# Reading a nanobody interface with deoxyribose-phosphate aldolase

The starting design is a 117-residue nanobody that sits against a mostly helical patch of its target, deoxyribose-phosphate aldolase from a candidate division WOR-3 bacterium. Every structure and binding effect described here is predicted by computer, not measured.

Target sequence: MEEIKNFNKYIDHTILRPEATKQEIIQVCQEAIKYNFATCFLPPCYLKLAKEILKDSQVKLGAPISFPFGYQDTEIKVLETKKAIEEGAEEIDMVINISYLKSKEYDKLLEDISRVVEAAKPYGVKVIVETCYLTREEKIKILEIAIKAGCEYIKTSTGFGPKGAELEDIRLFKELAKDKIKIKASGGIRTYLQAKNLIIAGASRIGTSAGVKIMNEYLNLIGREK

Starting design: DVQLVESGGGVVQPGGSLRLSCVASGYKFSYFFMGWYRQAPGKEREKVAHILVDGKTNYADSAKGRFTISRDESKNTVYLQMNSLRPEDTAAYYCRAILVSYLTGYWGQGTLVTVSS

A model of the two together, with the target as the first chain:
Amino acid sequence: MEEIKNFNKYIDHTILRPEATKQEIIQVCQEAIKYNFATCFLPPCYLKLAKEILKDSQVKLGAPISFPFGYQDTEIKVLETKKAIEEGAEEIDMVINISYLKSKEYDKLLEDISRVVEAAKPYGVKVIVETCYLTREEKIKILEIAIKAGCEYIKTSTGFGPKGAELEDIRLFKELAKDKIKIKASGGIRTYLQAKNLIIAGASRIGTSAGVKIMNEYLNLIGREK
Amino acid sequence: DVQLVESGGGVVQPGGSLRLSCVASGYKFSYFFMGWYRQAPGKEREKVAHILVDGKTNYADSAKGRFTISRDESKNTVYLQMNSLRPEDTAAYYCRAILVSYLTGYWGQGTLVTVSS
Repeated sequence: MEEIKNFNKYIDHTILRPEATKQEIIQVCQEAIKYNFATCFLPPCYLKLAKEILKDSQVKLGAPISFPFGYQDTEIKVLETKKAIEEGAEEIDMVINISYLKSKEYDKLLEDISRVVEAAKPYGVKVIVETCYLTREEKIKILEIAIKAGCEYIKTSTGFGPKGAELEDIRLFKELAKDKIKIKASGGIRTYLQAKNLIIAGASRIGTSAGVKIMNEYLNLIGREK
Repeated sequence: DVQLVESGGGVVQPGGSLRLSCVASGYKFSYFFMGWYRQAPGKEREKVAHILVDGKTNYADSAKGRFTISRDESKNTVYLQMNSLRPEDTAAYYCRAILVSYLTGYWGQGTLVTVSS
């Protein structure tokens, strides 16, 4: 019964509801500091505020790009990425153009992702592929394209689709990617057991709005230690 | 420097009560996940109770219904109220804290509880 070491640093503590208030954003930042999570992910309009709150902590600031649908024009995604970094983001999660993948517009899809990867340097990009809309063959294809574009992570879900992270998708990505790209699981992750199983399957990061609940479940388990 | 200082141990007759205290310092008390452990002579250290930063509690089966863990944010203190004490409760009792930010664990030096007639 081995619990995840340094579990707090697997957590991207997330608030992306369109109706979230400024006070809720502040609370999420304070929670991320308290538990020393890997990042705080929040609406881009609060990046400057969050940067100030997080400035003396080890918590990095994350921003979603073209979220949640991914079909913004490439030039707009590039501008959005540059603006987010200017305002303090150090981690970038971009939604792919899912329609290009479905339409087999692979050259356009690669160009769209590559432009954002370039715009994000020196920071890495996690590409959100929205696995709930994809066939197995499309998951394999987008993994290949993400590796070719130089993405740091492949990420499963926005959290706004009909399904979130599934173990089988993590296992597929891990088997095929080996060490060429890291994996972030997101969407519908509400318990420590869910997060643990996804990490064991190969995820290196967990995106969740339930970070505090999950962390307290983890702490409760390690508190049983003799 | 995180420090945990236990007090309240002593000698008591079966059926009696004791209240253990542990004062935590060196970091914001609200960041400490707190617990009590005990080690009887010749036995392994075992959990008695813990209390999370959100106030949720958990008890070992041997403590349920007799012991109550609580925390007082204003005094930076965790308590273990021990009622209906039995000879098998005789042990050194240790305060434990986990600083949730870094997942580092700390132990107090212990306080001795003896239950004998």

Numbering runs sequentially along each chain, not by an antibody scheme. The binder's CDR1 and CDR3 loops meet the target around K34, Y35 and N36, where a helix ends. Binder F33, H50 and L52 lie along another helix, which carries target N216, L219 and N220, and the binder's framework Y37 hydrogen-bonds to the backbone near that helix's end. All swaps are in the binder.

## Step 1: S30Y and L52G

Problem: The backbone of S30 in CDR1 hydrogen-bonds to target K34, and L52 in CDR2 rests against target N216 and N220. What happens with tyrosine at 30 and glycine at 52?

Solution: The result is a much poorer predicted binder, so the starting design remains the current lead. No reliable placement emerges. Glycine may leave a gap against the helix, but either swap could be responsible.

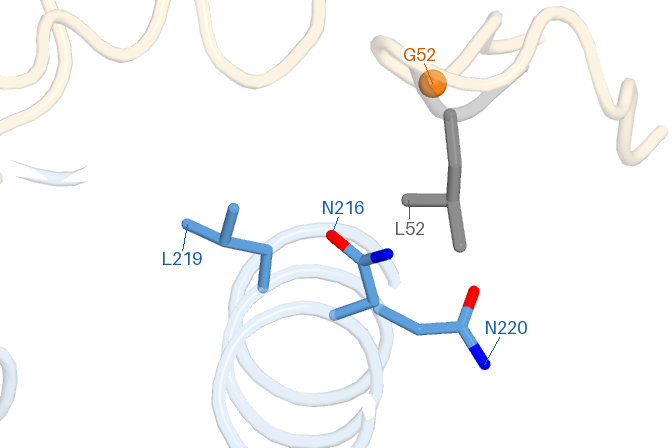
L52G beside target N216, L219 and N220, with the old side chain gray, the new one orange and target residues blue. Here and below, any dashes link polar atoms that lie close in one sampled model; some don't hold up in repeat predictions, and the text doesn't count them.

## Step 2: V100Y

Problem: V100 in CDR3 nestles among target K34, Y35 and L219. How does tyrosine fare there?

Solution: It makes a far poorer predicted binder and is dropped. The binding arrangement becomes uncertain, perhaps because the space between the helices suits compact valine better than a large ring.

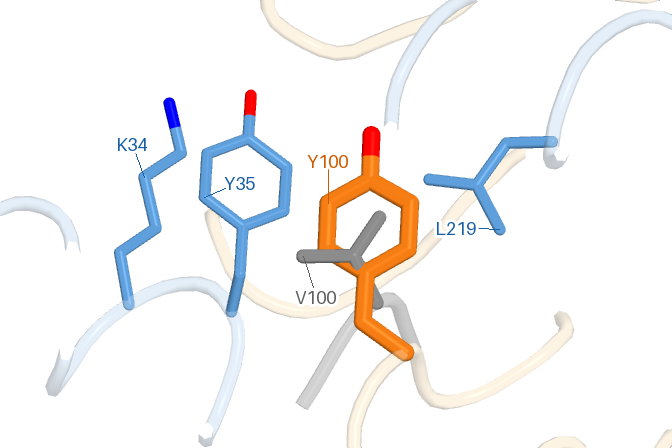
V100Y with target K34, Y35 and L219.

## Step 3: N58D

Problem: N58 in CDR2 only grazes target N220. What does aspartate, similar in shape but negatively charged, do?

Solution: This design is a better predicted binder and becomes the current lead. D58 still just brushes target N220. Elsewhere, binder Y37 gains contact with target R224 and a hydrogen bond to its backbone, while binder F33 trades target G223 for N220. Binder L52 and L103 lose target N220 and M215, respectively. The benefit may come from this resettling.

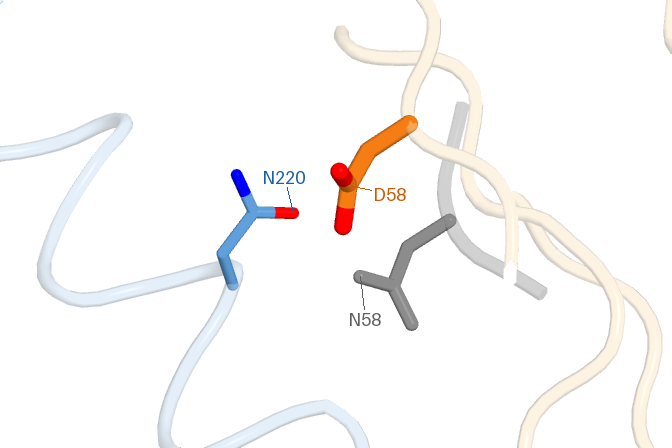
N58D next to target N220.

## Step 4: F33D

Problem: The ring of F33 in CDR1 lies against target L219 and N220. What follows from putting aspartate there?

Solution: A much poorer predicted binder follows, and F33 stays. The variant has no dependable pose. Burying a charge against leucine probably costs favorable interactions with water and offers little in return.

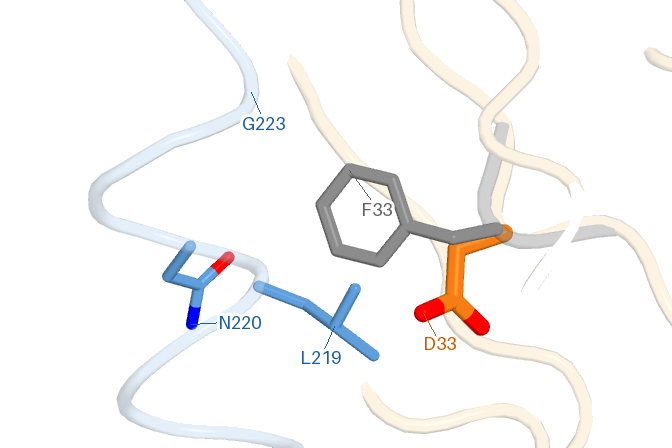
F33D laid onto the earlier design's pose, with target L219, N220 and G223.

## Step 5: S30Y and I98T

Problem: Binder S30 now only skims target K34, while I98 in CDR3 contacts target L219 and I222. How do tyrosine at 30 and threonine at 98 compare?

Solution: Together they give a far poorer predicted binder, and neither is kept. Its position on the target is uncertain. Smaller, polar threonine may cover the hydrophobic patch less well, though S30Y could also account for the loss.

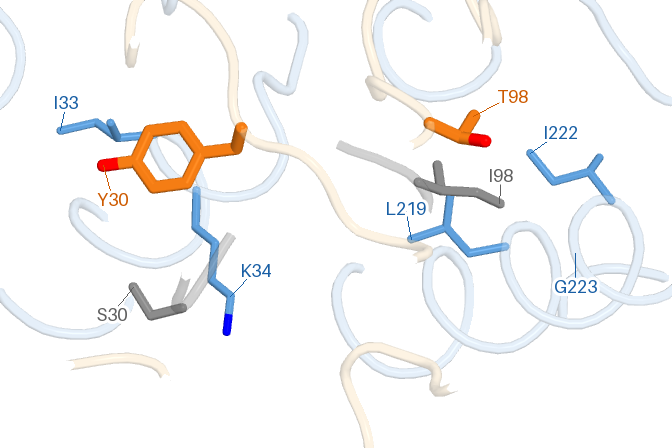
I98T and S30Y with target I33, K34, L219, I222 and G223.

## Step 6: L52I

Problem: Binder L52 leans on target N216. Does its isomer isoleucine change anything?

Solution: The variant is about as good a predicted binder, and the current lead stands. I52 keeps the contact with target N216, suggesting that the branch point matters little here.

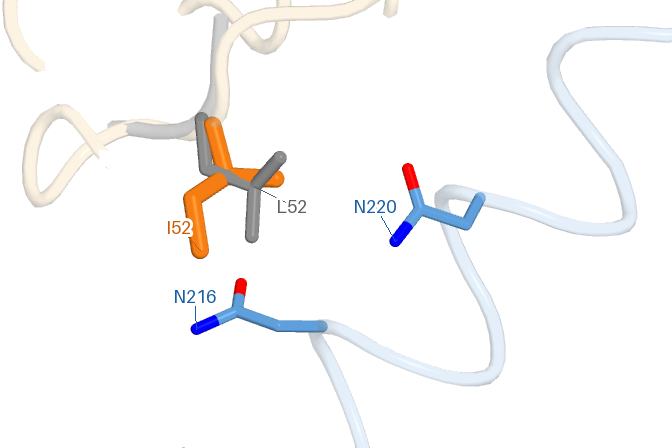
L52I beside target N216 and N220.

## Step 7: I98Y

Problem: Binder I98 covers target L219 and I222. What does tyrosine do in its place?

Solution: The design is a much poorer predicted binder, so I98 remains. The variant cannot be placed with confidence. The long ring and its polar tip may fit this hydrophobic patch less well than isoleucine does.

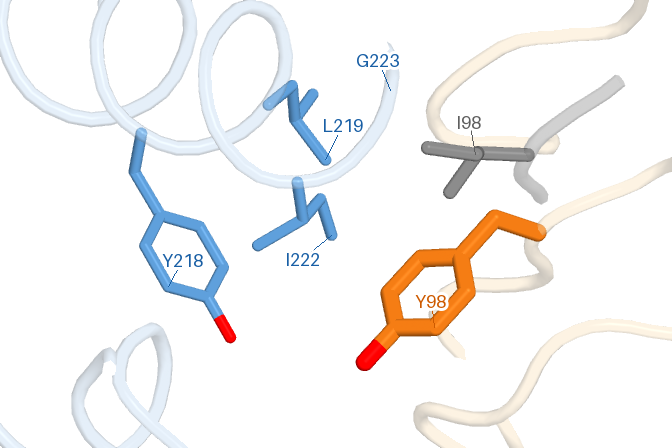
I98Y with target Y218, L219, I222 and G223.

## Step 8: S101D

Problem: S101 in CDR3 hydrogen-bonds through its backbone to target N8 and N36, and through its hydroxyl to the backbone of target K34. How does aspartate fare?

Solution: Aspartate yields a far poorer predicted binder and is discarded. No convincing pose appears. A carboxylate is larger than a hydroxyl and cannot donate a hydrogen bond, which plausibly upsets this network.

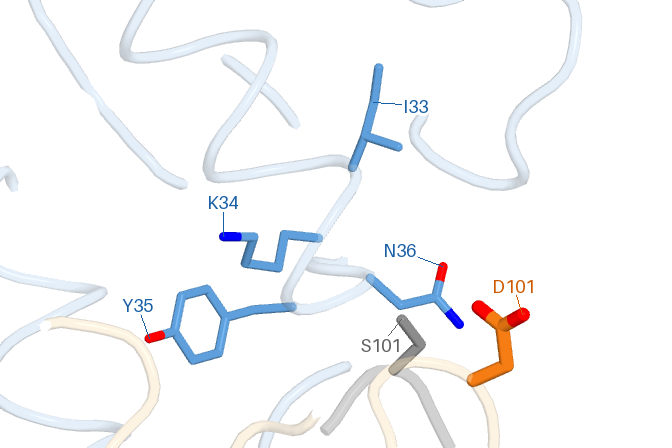
S101D laid onto the earlier design's pose, with target I33, K34, Y35 and N36.

## Step 9: L52F

Problem: Binder L52 still rests on target N216. What comes of swapping in phenylalanine?

Solution: The swap produces a better predicted binder, which becomes the current lead. F52 spans target N216 and N220, while binder F33 loses target N220 and binder I98 gains target K226. A broad ring probably covers this turn of helix more fully than leucine or isoleucine.

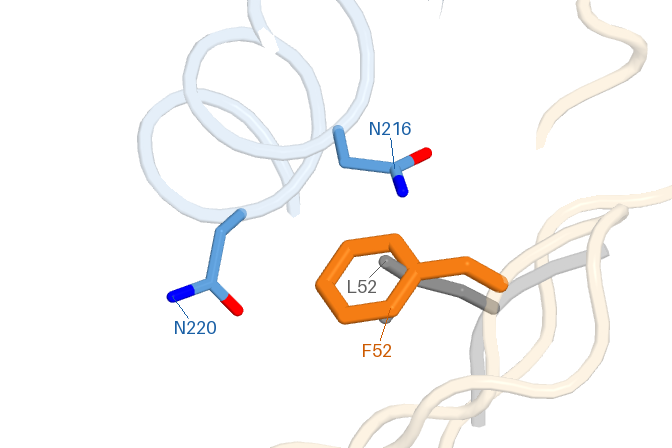
L52F beside target N216 and N220.

## Step 10: K28P and M34L

Problem: Neither K28 nor M34, both in CDR1, touches the target consistently. What is the effect of proline at 28 and leucine at 34?

Solution: The pair makes a better predicted binder, and both swaps join the current lead. Neither new residue makes lasting contact with the target, so contacts do not explain the gain. Proline might stiffen the loop, or leucine adjust the packing beneath it, but their shares are unknown.

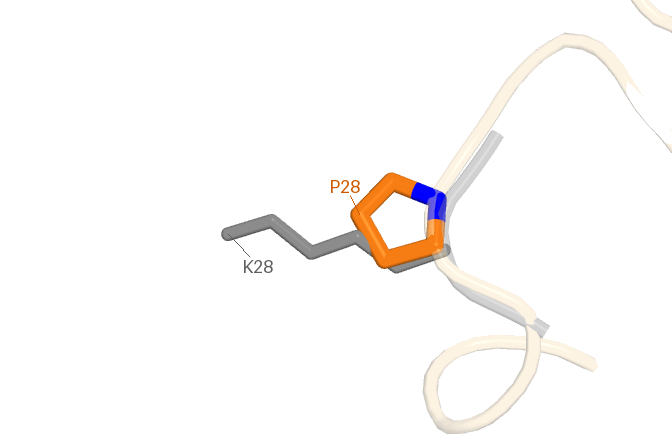
K28P, with no target residue near enough to draw.

## Step 11: V100Y

Problem: Binder V100 still sits among target K34, Y35 and L219. What does tyrosine do in this updated design?

Solution: Again it gives a much poorer predicted binder, and valine stays. This time Y100 has a pose and touches the same target residues, but binder V53 loses target K34. The extra bulk may push neighboring parts of the interface apart.

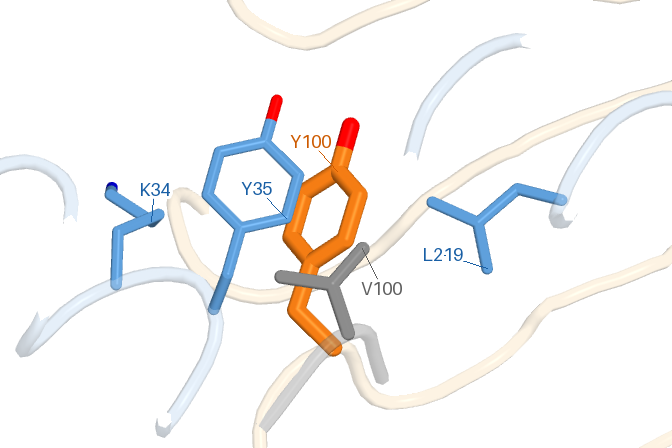
V100Y among target K34, Y35 and L219.

## Step 12: Y31F and V100A

Problem: Y31 in CDR1 lies against target K34, and binder V100 meets target K34, Y35 and L219. What if they are trimmed to phenylalanine and alanine?

Solution: The trimmed design is a poorer predicted binder and is set aside. F31 adds target I33 and binder D54 reaches target V212, but A100 keeps only target Y35, and binder S101 loses its bond to the target K34 backbone. Alanine may underfill the site, although its effect is not separated from Y31F.

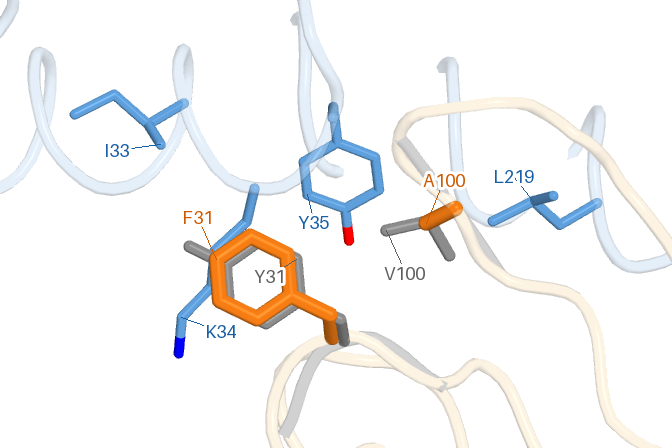
V100A and Y31F with target I33, K34, Y35 and L219.

## Step 13: V53P

Problem: V53 in CDR2 touches target K34. How does proline compare?

Solution: It makes neither a better nor a poorer predicted binder, so V53 stays. P53 contacts target Y35 instead, the backbone of binder S30 bonds to target K34, and binder F33 adds target N220 and G223. New contacts need not add up to a predicted gain.

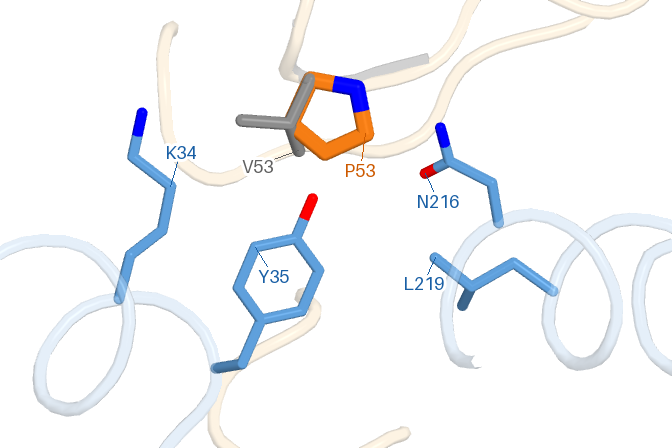
V53P with target K34, Y35, N216 and L219.

## Step 14: D58N

Problem: In the current lead, binder D58 rests against target N220 and hydrogen-bonds to it. What does returning to asparagine do?

Solution: The reversal leaves a far poorer predicted binder, and D58 is retained. N58 loses the hydrogen bond and scarcely reaches target N220. Charged aspartate is probably the stronger acceptor for that residue's amide.

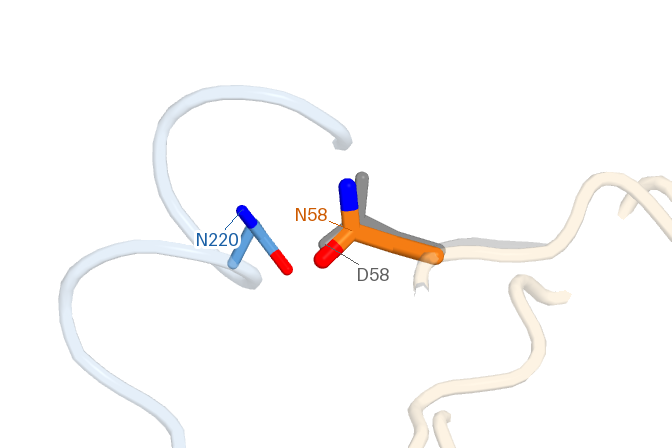
D58N next to target N220.

## Step 15: Y102W

Problem: Y102 in CDR3 makes only glancing contact with target N36 and Q58. What does the larger tryptophan bring?

Solution: The outcome is a comparable predicted binder, and the current lead is unchanged. W102 settles against target Q58, a loop contact that may be too peripheral to matter.

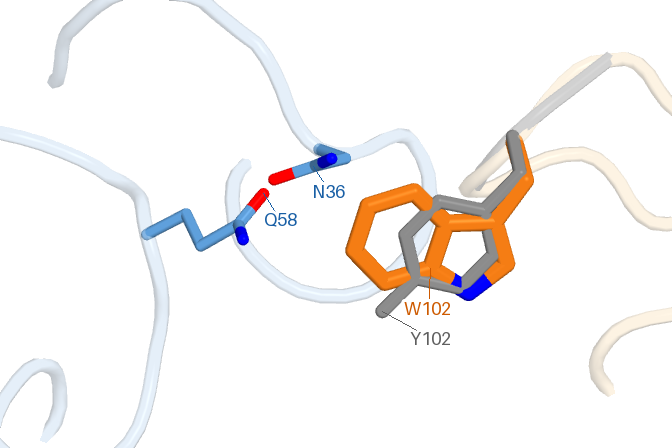
Y102W near target N36 and Q58.

## Step 16: D58S and V100M

Problem: Binder D58 hydrogen-bonds to target N220, and binder V100 contacts target K34, Y35 and L219. How do serine at 58 and methionine at 100 fare?

Solution: This variant is a much poorer predicted binder and is not carried forward. S58 still bonds to target N220 but no longer lies snugly against it. M100 trades target K34 for M215 and bonds through its backbone to target N8, while binder F52 and L103 gain target L219 and M215, respectively. Binder S101 loses its bonds to target N8 and K34. That disruption, the missing charge at 58, or both could be the cause.

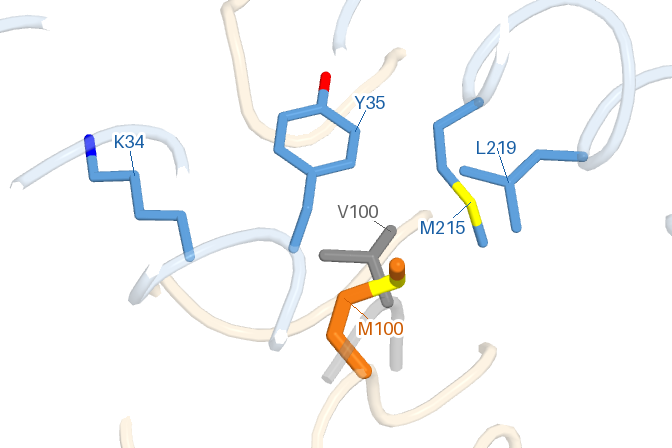
V100M with target K34, Y35, M215 and L219.

## Step 17: F33W and S101T

Problem: Binder F33 covers target L219, and binder S101 bonds to target N8, K34 and N36. What happens when they grow to tryptophan and threonine?

Solution: They make a far poorer predicted binder, and the current lead holds. W33 adds target N220 and G223. T101 bonds to target K34 and N36 but no longer to N8, and binder V53 loses target K34. Either larger side chain might shift the fit.

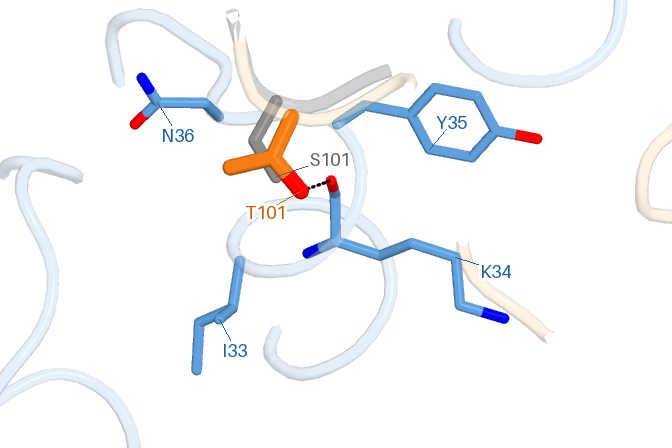
S101T with target I33, K34, Y35 and N36.

## The design with K28P, M34L, L52F and N58D

The best design overall comes from step 10. It is a far better predicted binder than the start, with a confidently modelled interface.

Final sequence: DVQLVESGGGVVQPGGSLRLSCVASGYPFSYFFLGWYRQAPGKEREKVAHIFVDGKTDYADSAKGRFTISRDESKNTVYLQMNSLRPEDTAAYYCRAILVSYLTGYWGQGTLVTVSS

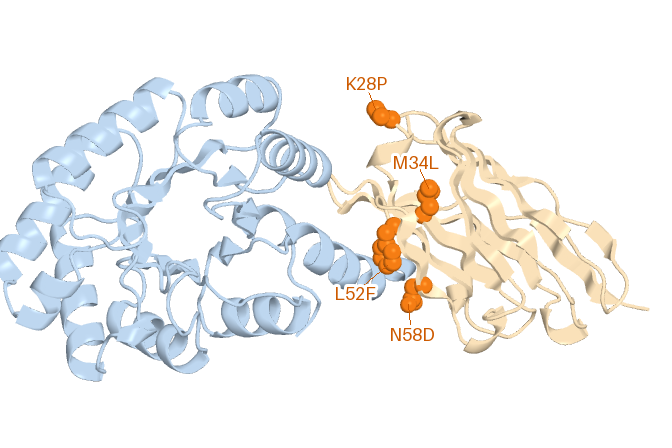
The whole final complex, with the target pale blue, the binder pale orange and side chains that differ from the start as orange spheres.

## What this target wants

The predictions favor hydrophobic cover of the appropriate size around target L219: binder phenylalanine at 33, isoleucine at 98 and valine at 100. Beside these, they favor a small serine at binder 101, hydrogen-bonded to target N8, K34 and N36.

Along target N216 and N220, they favor an aromatic ring at binder 52 and aspartate at 58, with binder H50 and D54 supplying further hydrogen bonds. The binder's framework holds target R224 through Y37, R45, W107 and a salt bridge from E44, though no swap tests these. Binder P28 and L34 are favored as a pair.

Binder positions 53 and 102 tolerate the swaps tried. The predictions argue against aspartate at binder 33 or 101, tyrosine at 98 or 100, and asparagine at 58. Tyrosine at 30, glycine at 52, tryptophan at 33, threonine at 98 or 101, and alanine or methionine at 100 also look unfavorable, but each appears only alongside another swap.